Student: The target is the OmpA-like domain-containing protein from Sphingobium fontiphilum: MHRRPIFALVMLWATMTSPAAAMSVNFGPVYVRFEGEAGTPADQAAVANLIIAIMSMFPDDNATICSIPSSSKEGAKRRAIVRDLLIAGHIAPSRLETIEFCKESWMSGKDPKGSVMVILNWLKSD

The starting antibody Fv, numbered sequentially along each chain: VH: EVQLQQSGAELVKPGASVKLSCTASGFTLARYLIHWVKQRPEQGLEWIGRILAAVDYIKYDPKFQGKATITADTSSNAAYLQLSSLTSEDTAVYFCARASRGFDYWGQGTLVTVSS VL: DIVLTQSPASLAVSLGQRATISCRASESLDLNGVDQLHWYQQKPGQPPKLLIYRASKLASGIPTRFSGSGSRTDFTLTINPVEADDVATYYCQQDFFVPLAFGGGTKLEIK

Tutor: Every structure and binding outcome here is computed, not measured.

Student: Light Leu31 packs against target Trp106 and Ile119, and light Asp95 makes a backbone hydrogen bond with target Asn26. Are Leu31Phe and Asp95Glu predicted to hurt binding?

Tutor: No, they help, and this mutant becomes the reference. Both keep their contacts, while the longer Glu95 also packs against Asn26. The pose shifts, and light Asp1 pairs with target Lys110. Fuller packing may explain the gain, but neither substitution is isolated.

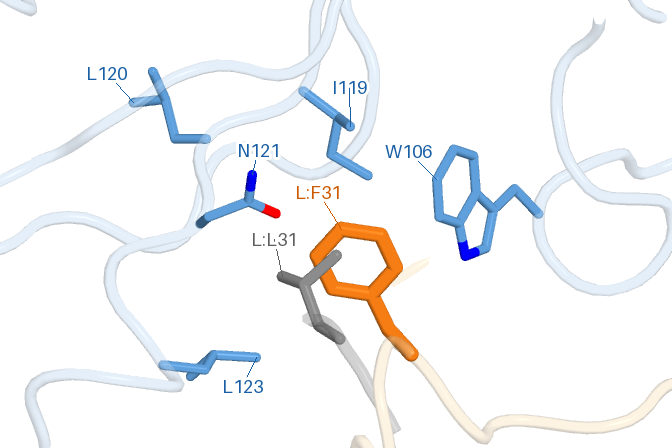
Light Leu31Phe beside target Trp106 and Ile119, with the old side chain gray, the new orange and the target blue. The close-ups each come from a single predicted structure, whose polar contacts are dashed; some don't hold up in repeat predictions, and the text doesn't count them.

Student: Heavy Tyr57 rests on target Phe27 and Leu50, light Phe31 on Trp106 and Ile119. Would Tyr57Phe with Phe31Glu be a gain or a loss?

Tutor: A predicted loss, with no reliable pose. A charge beside hydrophobic side chains may be costly, though the missing tyrosine hydroxyl could also matter.

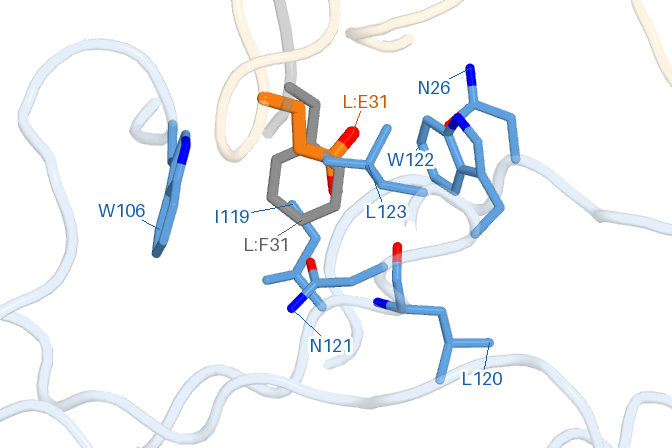
Light Phe31Glu near target Trp106 and Ile119.

Student: Heavy Ala54 touches target Met57. Is the interaction likely to be reinforced by Ala54Trp, together with Phe31Val at that same light position?

Tutor: No, likely undermined. Trp54 finds no additional partner, and the shorter Val31 keeps Trp106 but loses Ile119, suggesting that reach matters.

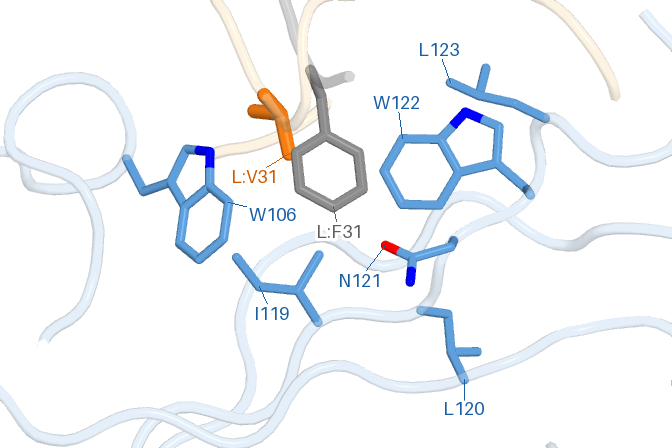
Light Phe31Val near target Trp106 and Ile119.

Student: Light Gln36 hydrogen-bonds to target Asn26, and light Arg54 forms a salt bridge with target Asp126. Do Gln36Pro and Arg54Gly make the binder stick better?

Tutor: No, predicted binding is far worse, and the placement is uncertain. Both polar side chains disappear, and proline may distort the loop.

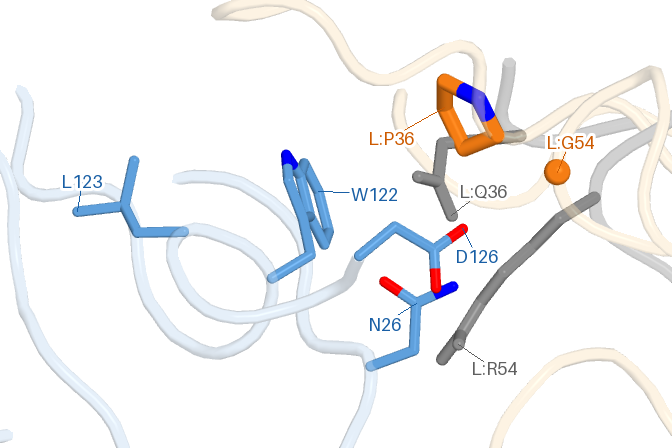
Light Arg54Gly and Gln36Pro with target Asn26 and Asp126.

Student: Heavy Ala53 has no consistent contact, and light Asp30 grazes target Ser105 and Trp106. With Ala53Tyr and Asp30Thr, does the binder hold on any differently?

Tutor: Yes, it is expected to lose hold. The contacts are essentially unchanged and don't explain why.

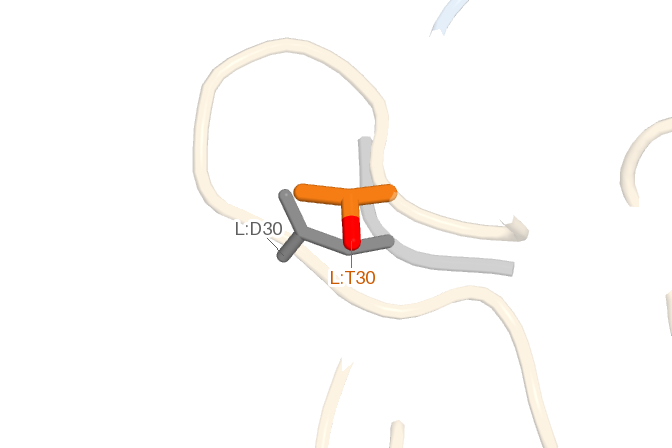
Light Asp30Thr, with no target residue close enough to draw.

Student: Heavy Arg101 also pairs with target Asp126. Is Arg101His, combined with Asp30His at that peripheral light position, stronger or weaker than the reference?

Tutor: Far weaker in the prediction, with no dependable pose. Histidine is shorter and mostly neutral, so it probably cannot sustain the salt bridge.

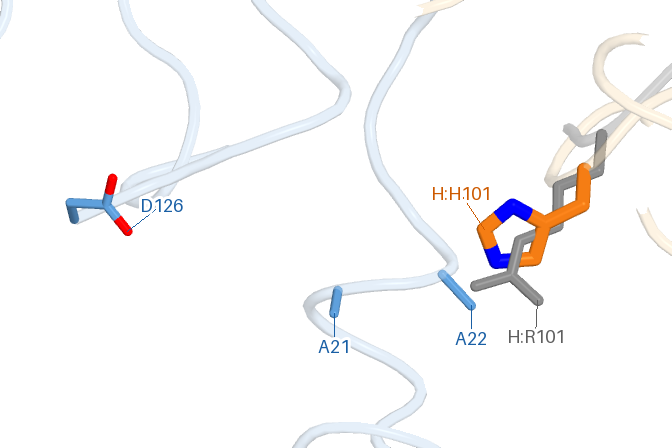
Heavy Arg101His near target Asp126.

Student: Heavy Leu33 lies against target Val25 and Phe27, and light Asn32 hydrogen-bonds to target Asn121. Before I order Leu33Ile with Asn32Ile, do they hurt?

Tutor: Yes, predicted binding suffers badly, and no convincing pose emerges. Ile32 cannot form that side-chain bond, and Ile33's branching near the backbone may fit poorly.

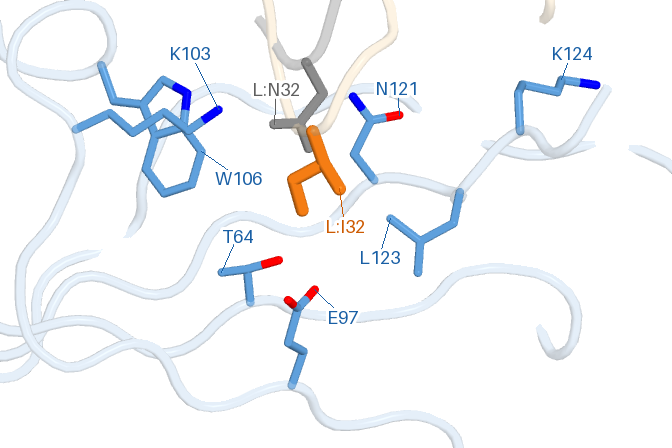
Light Asn32Ile near target Trp106 and Asn121.

Student: Light Phe97 covers target Trp106, Met107 and Ser108, while light Asp30 sits at the edge. Gain or loss for Asp30Tyr with Phe97Leu?

Tutor: A large computed loss, without a trustworthy pose. Leucine may cover this patch less well, but Tyr30 could equally be responsible.

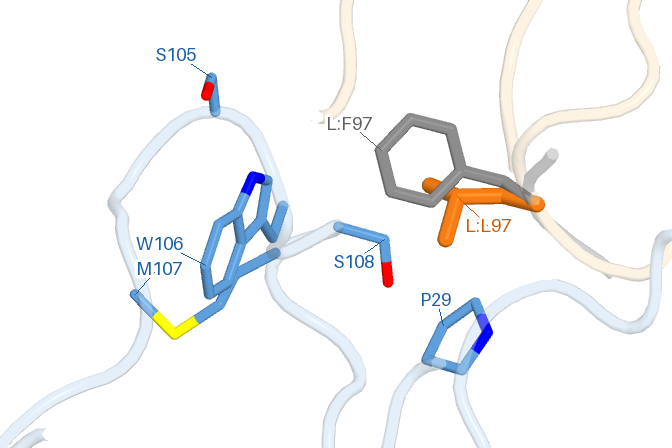
Light Phe97Leu, laid onto the reference pose, beside target Trp106, Met107 and Ser108.

Student: Would light Asp30Tyr with Phe31Leu, restoring the original residue against Trp106 and Ile119, reinforce the interaction?

Tutor: No, it is likely undermined. Tyr30 finds no stable partner, while Leu31 keeps both contacts and adds target Asn121. The pose shifts, and among other changes, heavy Val55 leaves target Ala53 and heavy Tyr57 leaves Leu50. That lost packing may outweigh the gains.

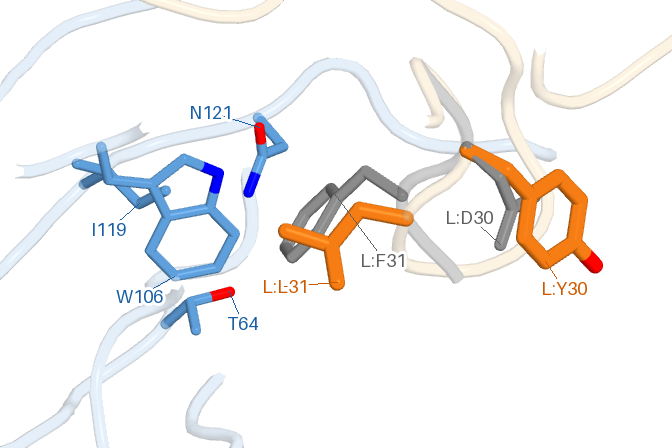
Light Phe31Leu and Asp30Tyr near target Trp106, Ile119 and Asn121, with the old binder laid onto the new pose.

Student: Heavy Asp56 has no lasting contact, and light Glu95 packs and hydrogen-bonds with Asn26. Do Asp56Gln and Glu95Thr improve binding?

Tutor: No, they worsen it in the model. Gln56 stays unengaged, and Thr95 only brushes Asn26, probably being too short. Light Asp1 also loses Lys110.

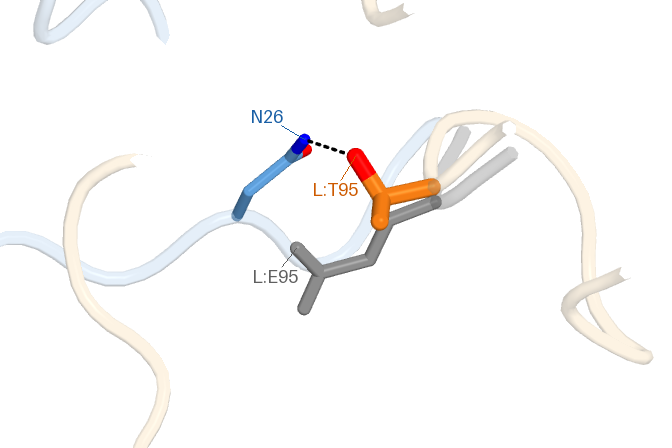
Light Glu95Thr beside target Asn26.

Student: Light Glu27 skims target Ser108, and light Phe31 still meets Trp106 and Ile119. Do Glu27Gln and Phe31Gln change the hold?

Tutor: Not really; the prediction is about the same, so the reference stays. Gln27 remains peripheral. Gln31 loses Trp106 but keeps Ile119 and hydrogen-bonds to Asn26, while heavy Arg50 gains a bond to Asn26's backbone. Polar contacts apparently can offset the lost ring.

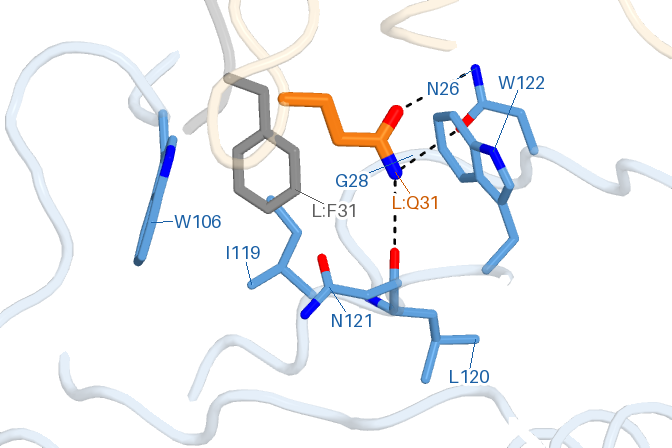
Light Phe31Gln near target Asn26, Trp106 and Ile119.

Student: Heavy Arg31 packs on target Met23 and Met57 and hydrogen-bonds to Met57's backbone. Is Arg31Tyr, with Asp56Asn at the unengaged heavy position, stronger or weaker?

Tutor: Weaker, as modelled. Tyr31 touches target Leu12 and Met57 but loses the hydrogen bond, a plausible cause. Asn56 makes no steady contact, and light Asp1 loses Lys110.

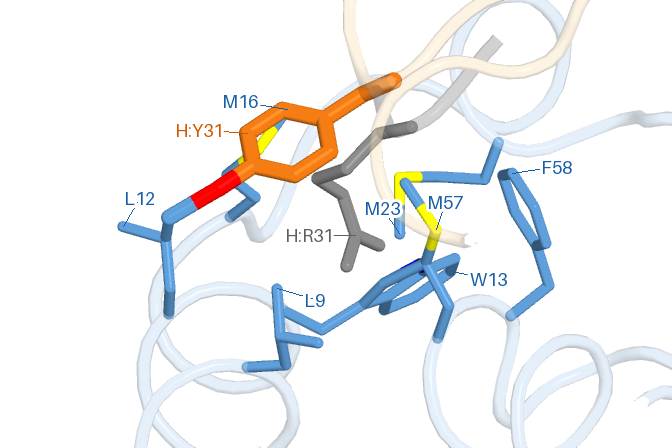
Heavy Arg31Tyr near target Leu12, Met23 and Met57.

Student: Does heavy Arg31His, at that Met57 contact, hurt when combined with light Phe97Leu, over target residues 106 to 108?

Tutor: Yes, expected binding drops sharply, and the pose is unresolved. Histidine may not reach Met57's backbone, though Leu97 confounds the comparison.

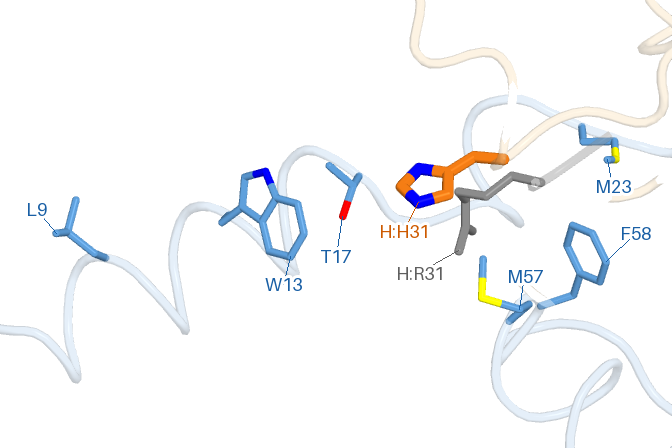
Heavy Arg31His near target Met23 and Met57.

Student: Heavy Tyr32 hydrogen-bonds to target Ala22's backbone, and light Phe96 packs against target Gly28, Pro29 and Trp106. Gain or loss for Tyr32His with Phe96Arg?

Tutor: A predicted gain, making this the reference. His32 just grazes target Met23, while Arg96 hydrogen-bonds to Trp106's backbone. Light Phe31 adds target Pro29 and Leu123, and light Glu27 replaces Asp1 at Lys110, although some hydrogen bonds elsewhere go. Arginine's long reach and hydrogen-bond donors plausibly suit the exposed backbone.

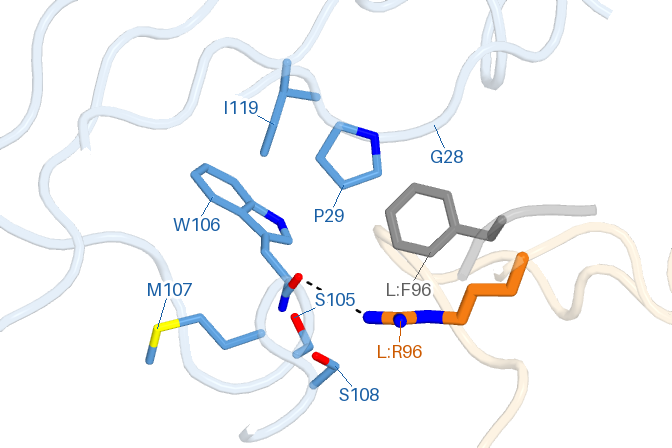
Light Phe96Arg near target Gly28, Pro29 and Trp106.

Student: Light Phe97 now packs only on Ser108, and heavy Asp56 remains unengaged. Are Asp56Asn and Phe97Leu likely to reinforce the interaction?

Tutor: Yes, likely greatly reinforced, and this becomes the reference. Asn56 stays unengaged and Leu97 keeps Ser108. Light Asn32 gains hydrogen bonds to target Lys103 and Ser105, and Arg96 to Ser105's backbone, while light Glu27 loses Lys110 and light Gln36 and Glu95 lose bonds to Asn26. Both substitutions appeared in weaker mutants, so context seems decisive: perhaps leucine lets the loop settle once Arg96 is present.

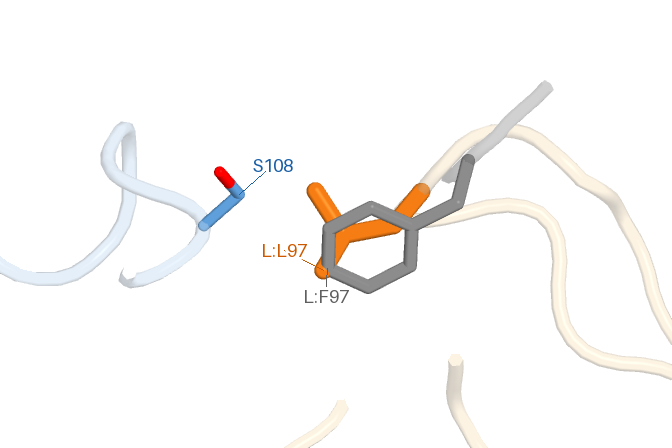
Light Phe97Leu beside target Ser108.

Student: Heavy Tyr57 rests on Phe27 and Leu50, and light Arg96 bonds to the backbone of target Ser105 and Met107. Do Tyr57Lys and Arg96Gln make it stick better?

Tutor: No, predicted binding is much worse, with no credible pose. Lysine brings charge to a hydrophobic patch, and glutamine probably cannot reproduce arginine's bonds.

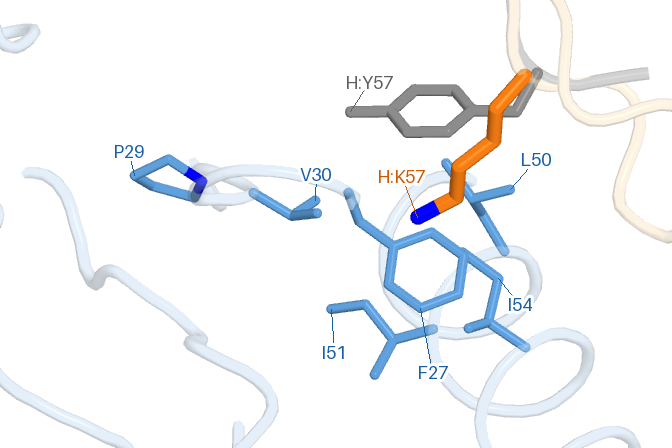
Heavy Tyr57Lys, laid onto the reference pose, near target Phe27 and Leu50.

Student: Heavy Val55 nestles against target Leu50, Ala53 and Ile54, and light Arg54 pairs with Asp126. Do Val55Ile and Arg54Lys alter the hold?

Tutor: Yes, the modelled hold weakens. Lys54 keeps the salt bridge and light Asn32 gains Leu123, but Ile55 loses Leu50. Even an extra methyl may disturb the fit against this helix.

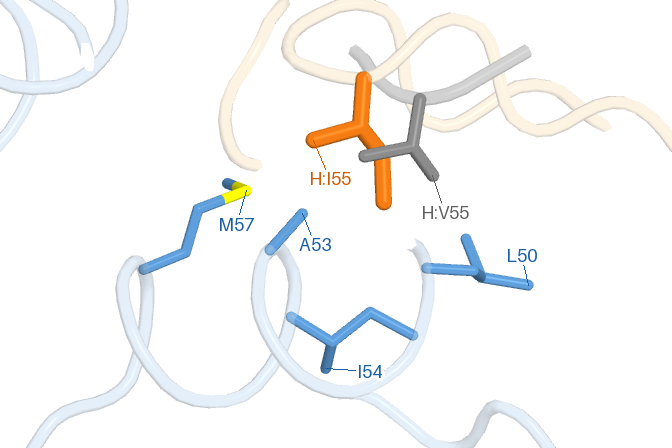
Heavy Val55Ile beside target Leu50, Ala53 and Ile54.

Student: Which design is best overall, and what does this target want?

Tutor: The best carries heavy Tyr32His and Asp56Asn with light Leu31Phe, Asp95Glu, Phe96Arg and Phe97Leu. It has a confident modelled interface and far better predicted binding than the start: VH: EVQLQQSGAELVKPGASVKLSCTASGFTLARHLIHWVKQRPEQGLEWIGRILAAVNYIKYDPKFQGKATITADTSSNAAYLQLSSLTSEDTAVYFCARASRGFDYWGQGTLVTVSS VL: DIVLTQSPASLAVSLGQRATISCRASESLDFNGVDQLHWYQQKPGQPPKLLIYRASKLASGIPTRFSGSGSRTDFTLTINPVEADDVATYYCQQERLVPLAFGGGTKLEIK

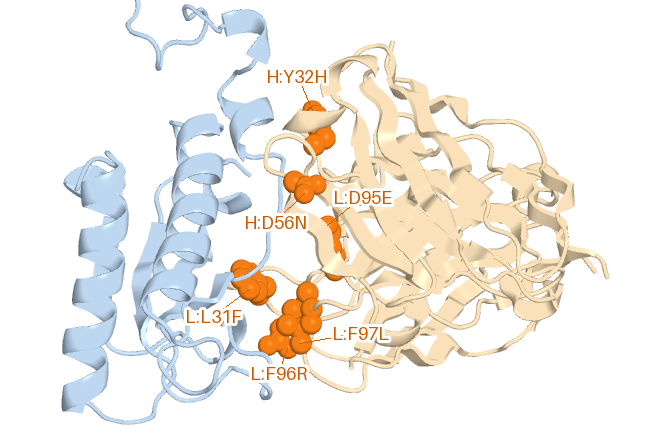
The final complex, with the target pale blue, the binder pale orange and side chains differing from the start as orange spheres.

Tutor: The predictions favor hydrophobic packing from heavy Leu33, Leu52, Ala54, Val55 and Tyr57 across target Val25, Phe27 and the helix from Leu50 to Met57. Light position 31 suits a side chain that reaches Ile119: phenylalanine, though glutamine is tolerated.

They also favor hydrogen bonds to the target's backbone, from heavy Arg31 to Met57, heavy Arg50 to Phe27 and light Arg96 to Ser105 and Met107. Light Asn32 adds polar contacts nearby, and light Leu97 is favored only alongside Arg96 and heavy His32 and Asn56. Target Asp126 wants positive partners, heavy Arg101 and light Arg54.

The predictions argue against shortening those arginines, putting charge on the hydrophobic patches, adding bulk that finds no partner, or replacing light Asp30. Because substitutions came in pairs, each of these preferences remains an inference.